The target is the ribonuclease toxin immunity protein CdiI from Oxalobacteraceae.

Target sequence: MDIFENVNTKIGPTWIVKEFFNSLQSQERFLWALRLIVDRRGCAVNYDYCFFSDLNDPDPEYHFSGVKIGIGDDEIQLTDEEFAEFLGRACERYMQLHPEEKDEVTSILRG

Starting binder sequence: MDLKRLLIAARGGMEVKFKDEDGELNLIKEDGIIYIYVPSEKQKEKYEKLLEKLIKEPESEKELELFKNVEIIVVN

Structure prediction before any mutation:
């Protein structure tokens, strides 16, 4: 079962965020990515990625606000608040699907 | 597979996992160097050859500097 069920790719761009988290679970990399995300560090599995703005980075590619998430060649940009909402939902569903990992998820989020 | 794309992501500070047919590699930037951790000597040789090709054909000085600051390490 996926973290986000019934993802509709034809209704706006939020499917990209949902499929990113679904991909992390299917690749068995959800906890790995979560550890990076809570430290505001970017991560990628194959060509699916999450990276954060950094106005102090000399590379202009990082001069944006919020979070960019991609699935292959498709990308969405979220505010930090929007991203935090999706992350919270993803963690809740992940813990429901993997109750044996609940303590580890809550430990990572507490940090 | 596009090694340049992976190096660009790692240069930006992303930790990258990529699965090829011979296993999973992990790219991490530390202190200005991109480390590519590979599971075997076979993959090390493969990515060294790909990296050498990139060094011979850079599209800019920035790309050349990127490619020259890469180390490939076998991990078990």

All structures and outcomes here are computed predictions, with no binding measurements behind them.

The first variant is p.Lys17Phe. On the binder's first strand, Lys17 lies against target Trp32 and the like-charged Arg29, with backbone hydrogen bonds to Ala44 and Asn46. Probably, the substitution leaves the binder holding the target less tightly. Phenylalanine keeps these contacts and removes the charge conflict, so the local chemistry does not explain the setback, although binder Arg5 loses its hydrogen bond to target Gly72.

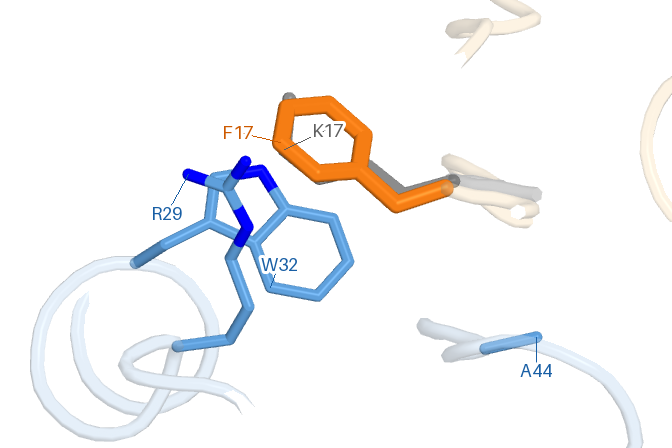
Close-up of p.Lys17Phe, with the old side chain gray, the new one orange, and target Arg29, Trp32 and Ala44 blue. Throughout, dashed lines are the polar contacts of just the one model drawn; the text follows the consensus of the predictions, so the two can differ.

Variant p.Arg5Asp replaces a first-helix arginine that rests on target Tyr47, hydrogen-bonds to the Gly72 backbone and forms a salt bridge with Asp73. Against the running best, still the starting design, binding is predicted to be about unchanged. Aspartate makes no lasting contact, but binder Met1 now meets target Tyr47 and may compensate.

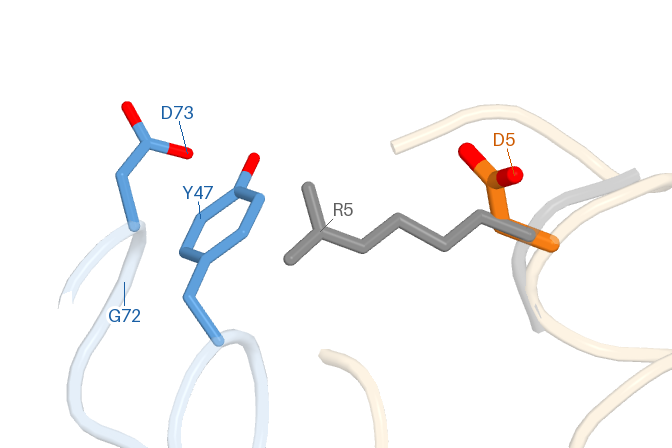
Substitution p.Arg5Asp with target Tyr47, Gly72 and Asp73.

In p.Phe18Asn, the outgoing first-strand ring sits against target Asn46 and Tyr47. Predicted affinity is flagged as sharply down. The asparagine cannot be placed reliably, which suggests that a small polar group is no substitute for the ring's broad nonpolar surface.

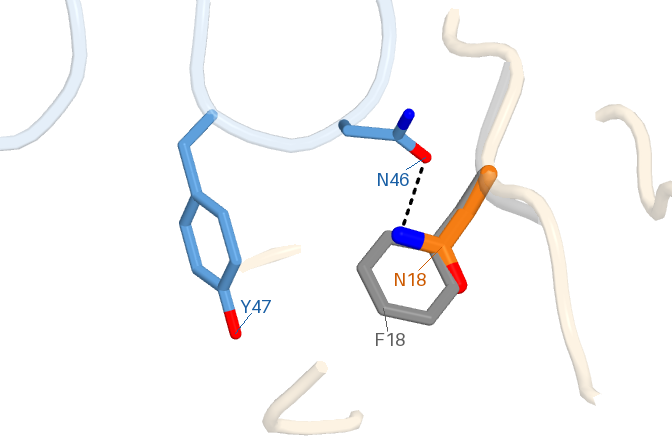
Substitution p.Phe18Asn with target Asn46 and Tyr47.

Variant p.Met14Val alters the loop before that strand, where methionine touches target Gly42, Cys43, Tyr49 and Phe51. The expected result is looser binding. Valine misses target Tyr49, and a new contact between binder Ala9 and target Phe51 apparently cannot make up for its shorter reach.

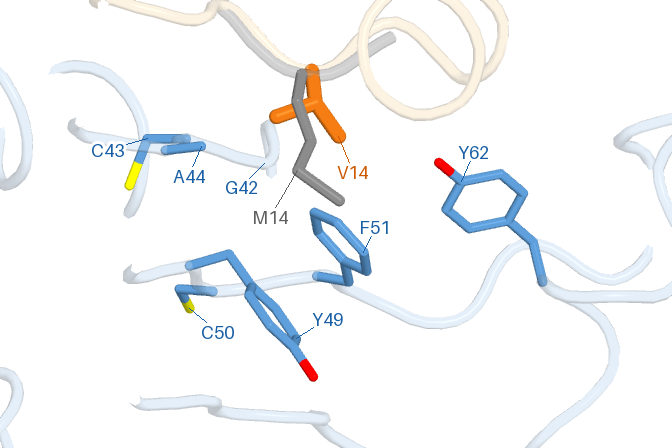
Substitution p.Met14Val with target residues including Gly42, Cys43, Tyr49 and Phe51.

Variant p.Lys17Arg exchanges the lysine beside target Arg29 and Trp32. It is predicted to bind about as well as the running best. Arginine, also long and positive, preserves the local contacts. Binder Leu6, Gly13 and Glu15 gain contacts with target Tyr47, Tyr62 and Arg41, respectively, without evident benefit.

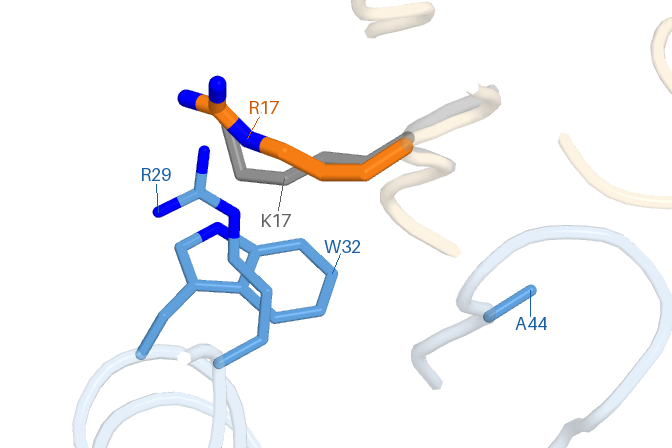
Substitution p.Lys17Arg with target Arg29, Trp32 and Ala44.

In p.Glu15Met, the original first-strand glutamate lies against target Trp32 and Leu36, hydrogen-bonds to that tryptophan, and pairs its backbone with Gly42 and Ala44. Computed affinity goes up, and this becomes the running best. Methionine keeps the backbone pairing and touches target Trp32, Leu36 and Arg41, while binder Leu6 meets target Tyr47. A nonpolar chain likely suits this greasy patch better than a carboxylate, even without the side-chain hydrogen bond.

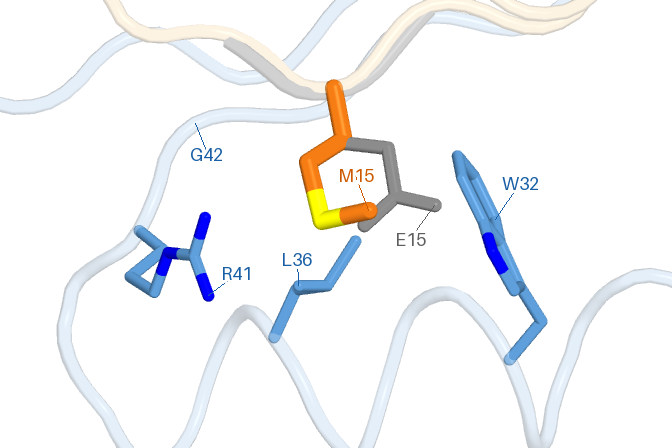
Substitution p.Glu15Met with target Trp32, Leu36, Arg41 and Gly42.

With binder Met15 in place, p.Lys17Phe again replaces the lysine against target Arg29 and Trp32. The binder is expected to hold on about as tightly. The ring retains the lysine's packing; binder Arg5 settles against target Gly72, and binder Met15 leaves target Arg41. The cost of this substitution seems to depend on its neighbors.

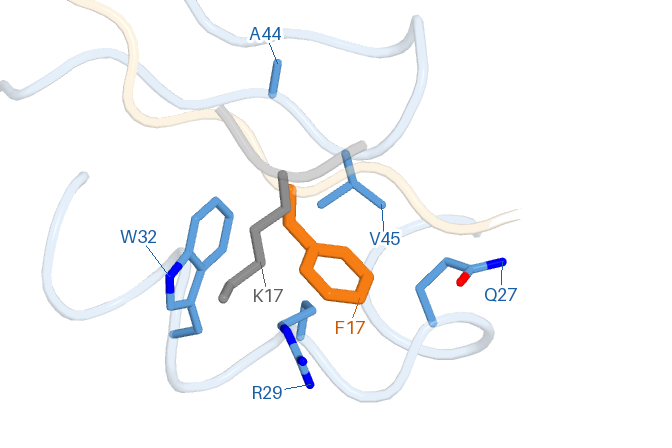
Substitution p.Lys17Phe with target Gln27, Arg29, Trp32, Ala44 and Val45.

Variant p.Asn26Tyr changes a second-strand residue with no persistent target contact. Against the running best, it is predicted to make a poorer binder. Tyrosine does not engage the target either, so the contacts offer no explanation.

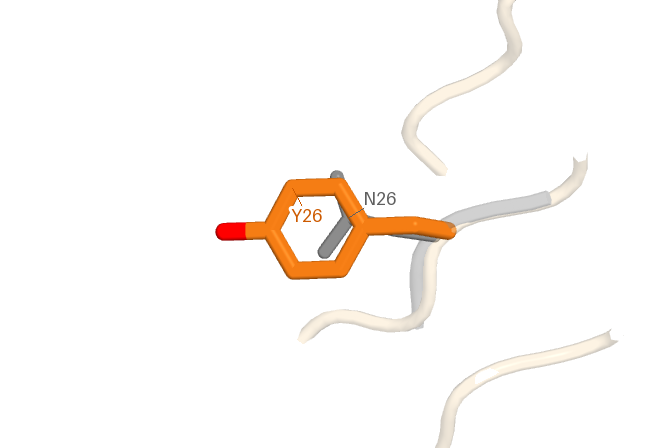
Substitution p.Asn26Tyr, with no target residue near enough to draw.

Variant p.Met15Gln replaces the methionine touching target Trp32, Leu36 and Arg41. The predicted affinity flag points down. Glutamine keeps the backbone pairing but loses target Arg41, and binder Leu6 comes off target Tyr47. Since glutamine is similar in length to methionine, polarity is the likely problem.

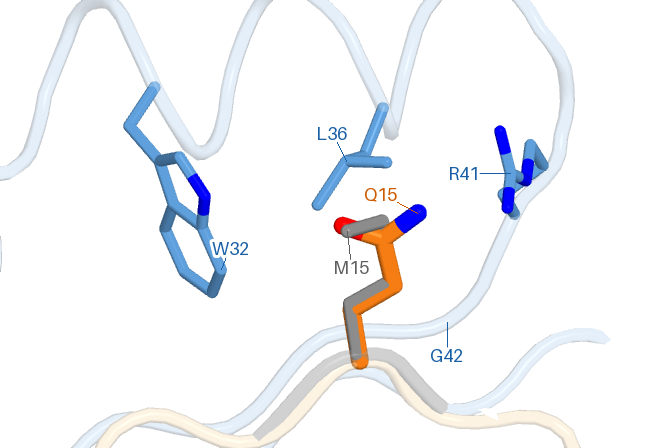
Substitution p.Met15Gln with target Trp32, Leu36, Arg41 and Gly42.

In p.Gly12Arg, the original first-helix glycine offers only a backbone hydrogen bond to target Tyr62. The substitution is expected to tighten binding, and it joins p.Glu15Met in the running best. Arginine keeps that bond, leans on target Phe51 and forms a salt bridge with Glu61. The gain plausibly comes from covering surface that glycine cannot reach.

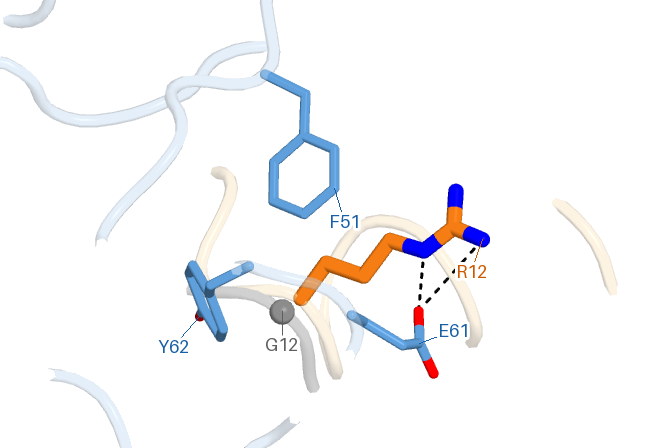
Substitution p.Gly12Arg with target Phe51, Glu61 and Tyr62.

Variant p.Met14Leu swaps the methionine nestled among target Gly42, Cys43, Tyr49 and Phe51. Relative to the running best, predicted binding is essentially unchanged. Leucine reaches all the same residues, so it seems long enough for the site. Elsewhere, binder Lys19 gains a hydrogen bond to the target's Gln27 backbone, while binder Arg11 and Met15 lose target Glu61 and Arg41, respectively.

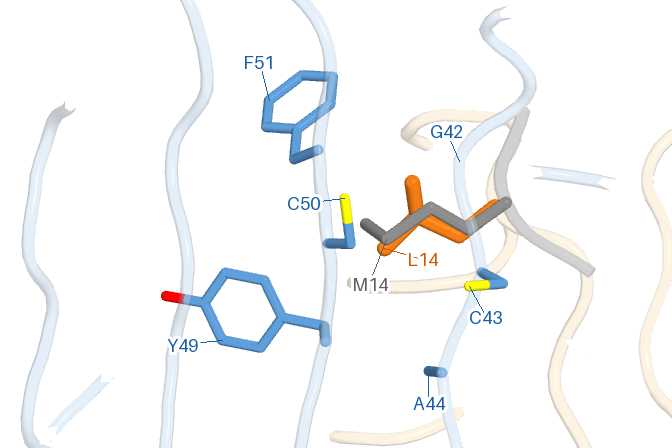
Substitution p.Met14Leu with target residues including Gly42, Cys43, Tyr49 and Phe51.

Variant p.Lys17Ser changes the side chain lying along target Arg29 and Trp32. Modelled affinity goes down. Serine still touches target Trp32, but trades packing against Arg29 for a hydrogen bond. Binder Arg11 and Met15 lose the same contacts as in the neutral p.Met14Leu, so reduced side-chain coverage is the likelier cause.

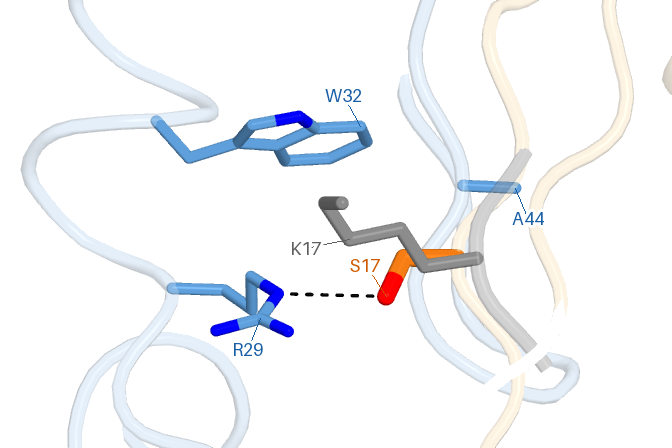
Substitution p.Lys17Ser with target Arg29, Trp32 and Ala44.

In p.Lys19His + p.Ile28Glu, binder Lys19 starts with a hydrogen bond to target Gln27 and a backbone bond to Asn46, while binder Ile28 only grazes target Arg41. The pair is expected to bind about as tightly as the running best. Histidine keeps the backbone bond and exchanges target Gln27 for a further bond to Asn46, perhaps an even trade. The glutamate finds no stable partner, and binder Arg11 loses target Glu61.

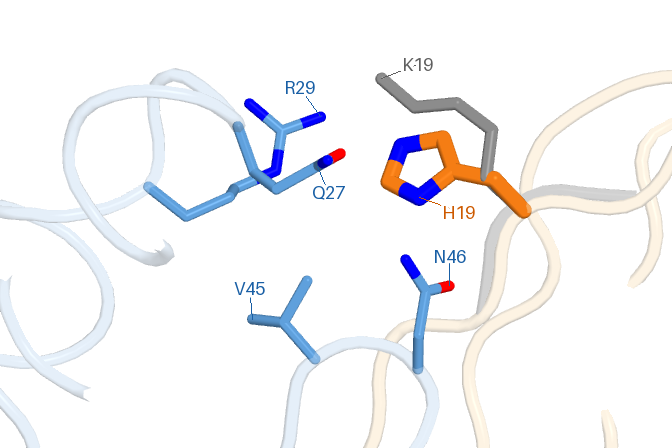
Substitution p.Lys19His with target Gln27, Arg29, Val45 and Asn46.

Variant p.Arg5Asn replaces the arginine engaging target Tyr47, Gly72 and Asp73. Against the running best, it is predicted to make a far poorer binder. Asparagine holds none of these contacts, and binder Asp2 and Leu6 also let go of target Tyr47. That wider loss, with no replacement contact from binder Met1, may explain the contrast with p.Arg5Asp in the starting design.

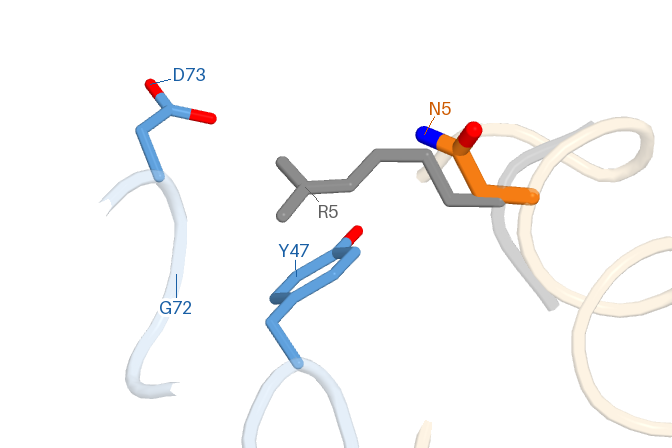
Substitution p.Arg5Asn with target Tyr47, Gly72 and Asp73.

In p.Asp2Leu + p.Arg11His, binder Asp2 initially touches target Tyr47 and makes a backbone hydrogen bond to it, while binder Arg11 forms salt bridges with target Asp59 and Glu61. Predicted affinity is flagged as down. Leucine and histidine merely brush target Tyr47 and Asp59, respectively, and binder Leu6 loses target Tyr47. Lost polar interactions at either site could be responsible.

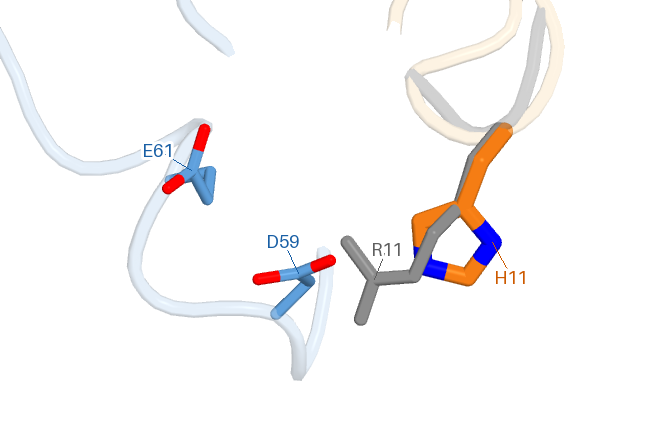
Substitution p.Arg11His with target Asp59 and Glu61.

Variant p.Ala9Phe + p.Tyr37Leu changes residues in the first helix and third strand, neither in regular contact with the target. Tighter binding is expected, and both substitutions enter the running best. Binder Phe9 fits against target Ala44, Tyr47 and Tyr49; binder Leu37 stays off the interface, and binder Arg11 loses its salt bridge to target Glu61. The new aromatic packing is a plausible contributor, but neither substitution is tested alone.

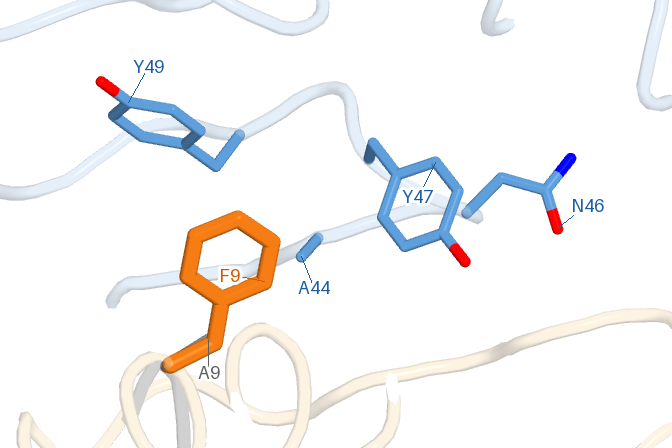
Substitution p.Ala9Phe with target Ala44, Asn46, Tyr47 and Tyr49.

On this background, p.Met14Val again replaces the methionine against target Gly42, Cys43, Tyr49 and Phe51. It is predicted to bind more poorly than the running best. Valine picks up target Ala44 but once more misses Tyr49, supporting the idea that reach matters here.

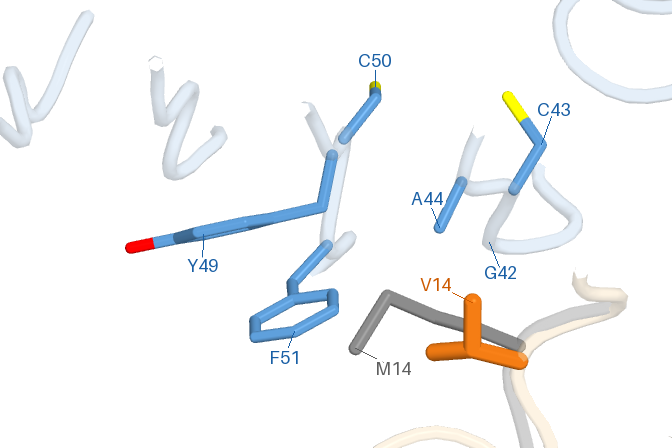
Substitution p.Met14Val with target residues including Cys43, Ala44, Tyr49 and Phe51.

Variant p.Met15Leu exchanges the methionine now resting on target Trp32 and Leu36. Computed affinity stays roughly flat. Leucine reproduces the packing and backbone pairing, which suggests that nonpolar character matters more than methionine's exact shape.

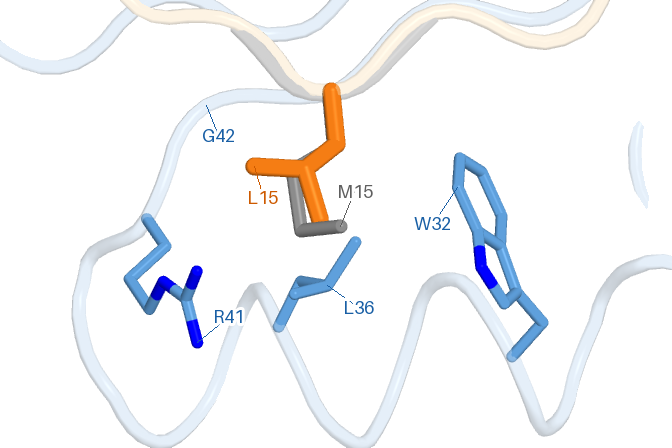
Substitution p.Met15Leu with target Trp32, Leu36, Arg41 and Gly42.

In p.Arg12Met + p.Lys19Arg, binder Arg12 starts in contact with target Phe51, Glu61 and Tyr62, and binder Lys19 has a backbone bond to target Asn46. The binder is expected to hold the target about as tightly. Methionine keeps target Phe51 and Tyr62 but gives up the salt bridge; the new arginine keeps the backbone bond and approaches the target's like-charged Arg29. The salt bridge may be dispensable, though the paired change leaves this uncertain.

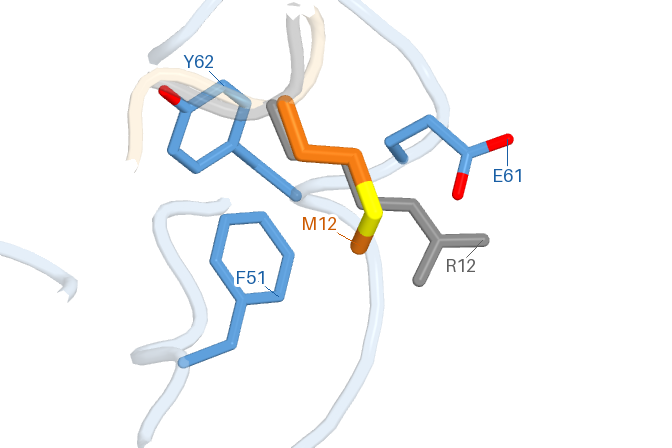
Substitution p.Arg12Met with target Phe51, Glu61 and Tyr62.

The best design overall carries p.Ala9Phe + p.Gly12Arg + p.Glu15Met + p.Tyr37Leu. It is predicted to be a far better binder than the starting design, and its interface is modelled with confidence.

Final binder sequence: MDLKRLLIFARRGMMVKFKDEDGELNLIKEDGIIYILVPSEKQKEKYEKLLEKLIKEPESEKELELFKNVEIIVVN

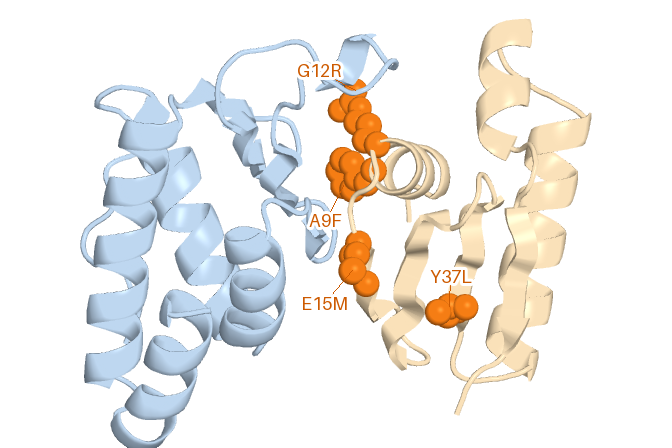
The final complex, with the target pale blue, the binder pale orange, and side chains that differ from the start as orange spheres.

The predictions favor a binder whose first strand pairs, through the backbone of positions 15 and 17, with target Gly42, Ala44 and Asn46. Along this stretch, they favor methionine or leucine at binder position 14 to reach target Tyr49, and either residue at binder position 15 to cover target Trp32 and Leu36. Binder position 17 does well with a long lysine or arginine despite the nearby target Arg29, which forms a salt bridge with binder Glu24. Binder Phe18 is worth keeping against target Asn46 and Tyr47.

In the first helix, the favored arrangement places binder Arg5 against target Tyr47 and Asp73, with binder Asp2 and Leu6 also on that tyrosine. A long side chain at binder position 12 covers target Phe51 and may not need a charge. Binder Phe9 adds a ring against target Tyr47 and Tyr49, though its predicted benefit is seen only together with binder Leu37.

On the binder, the predictions argue against valine at 14, glutamate or glutamine at 15, serine at 17, tyrosine at 26, the pair p.Asp2Leu + p.Arg11His and, most strongly, asparagine at 5 or 18. Phenylalanine at 17 is neutral at best.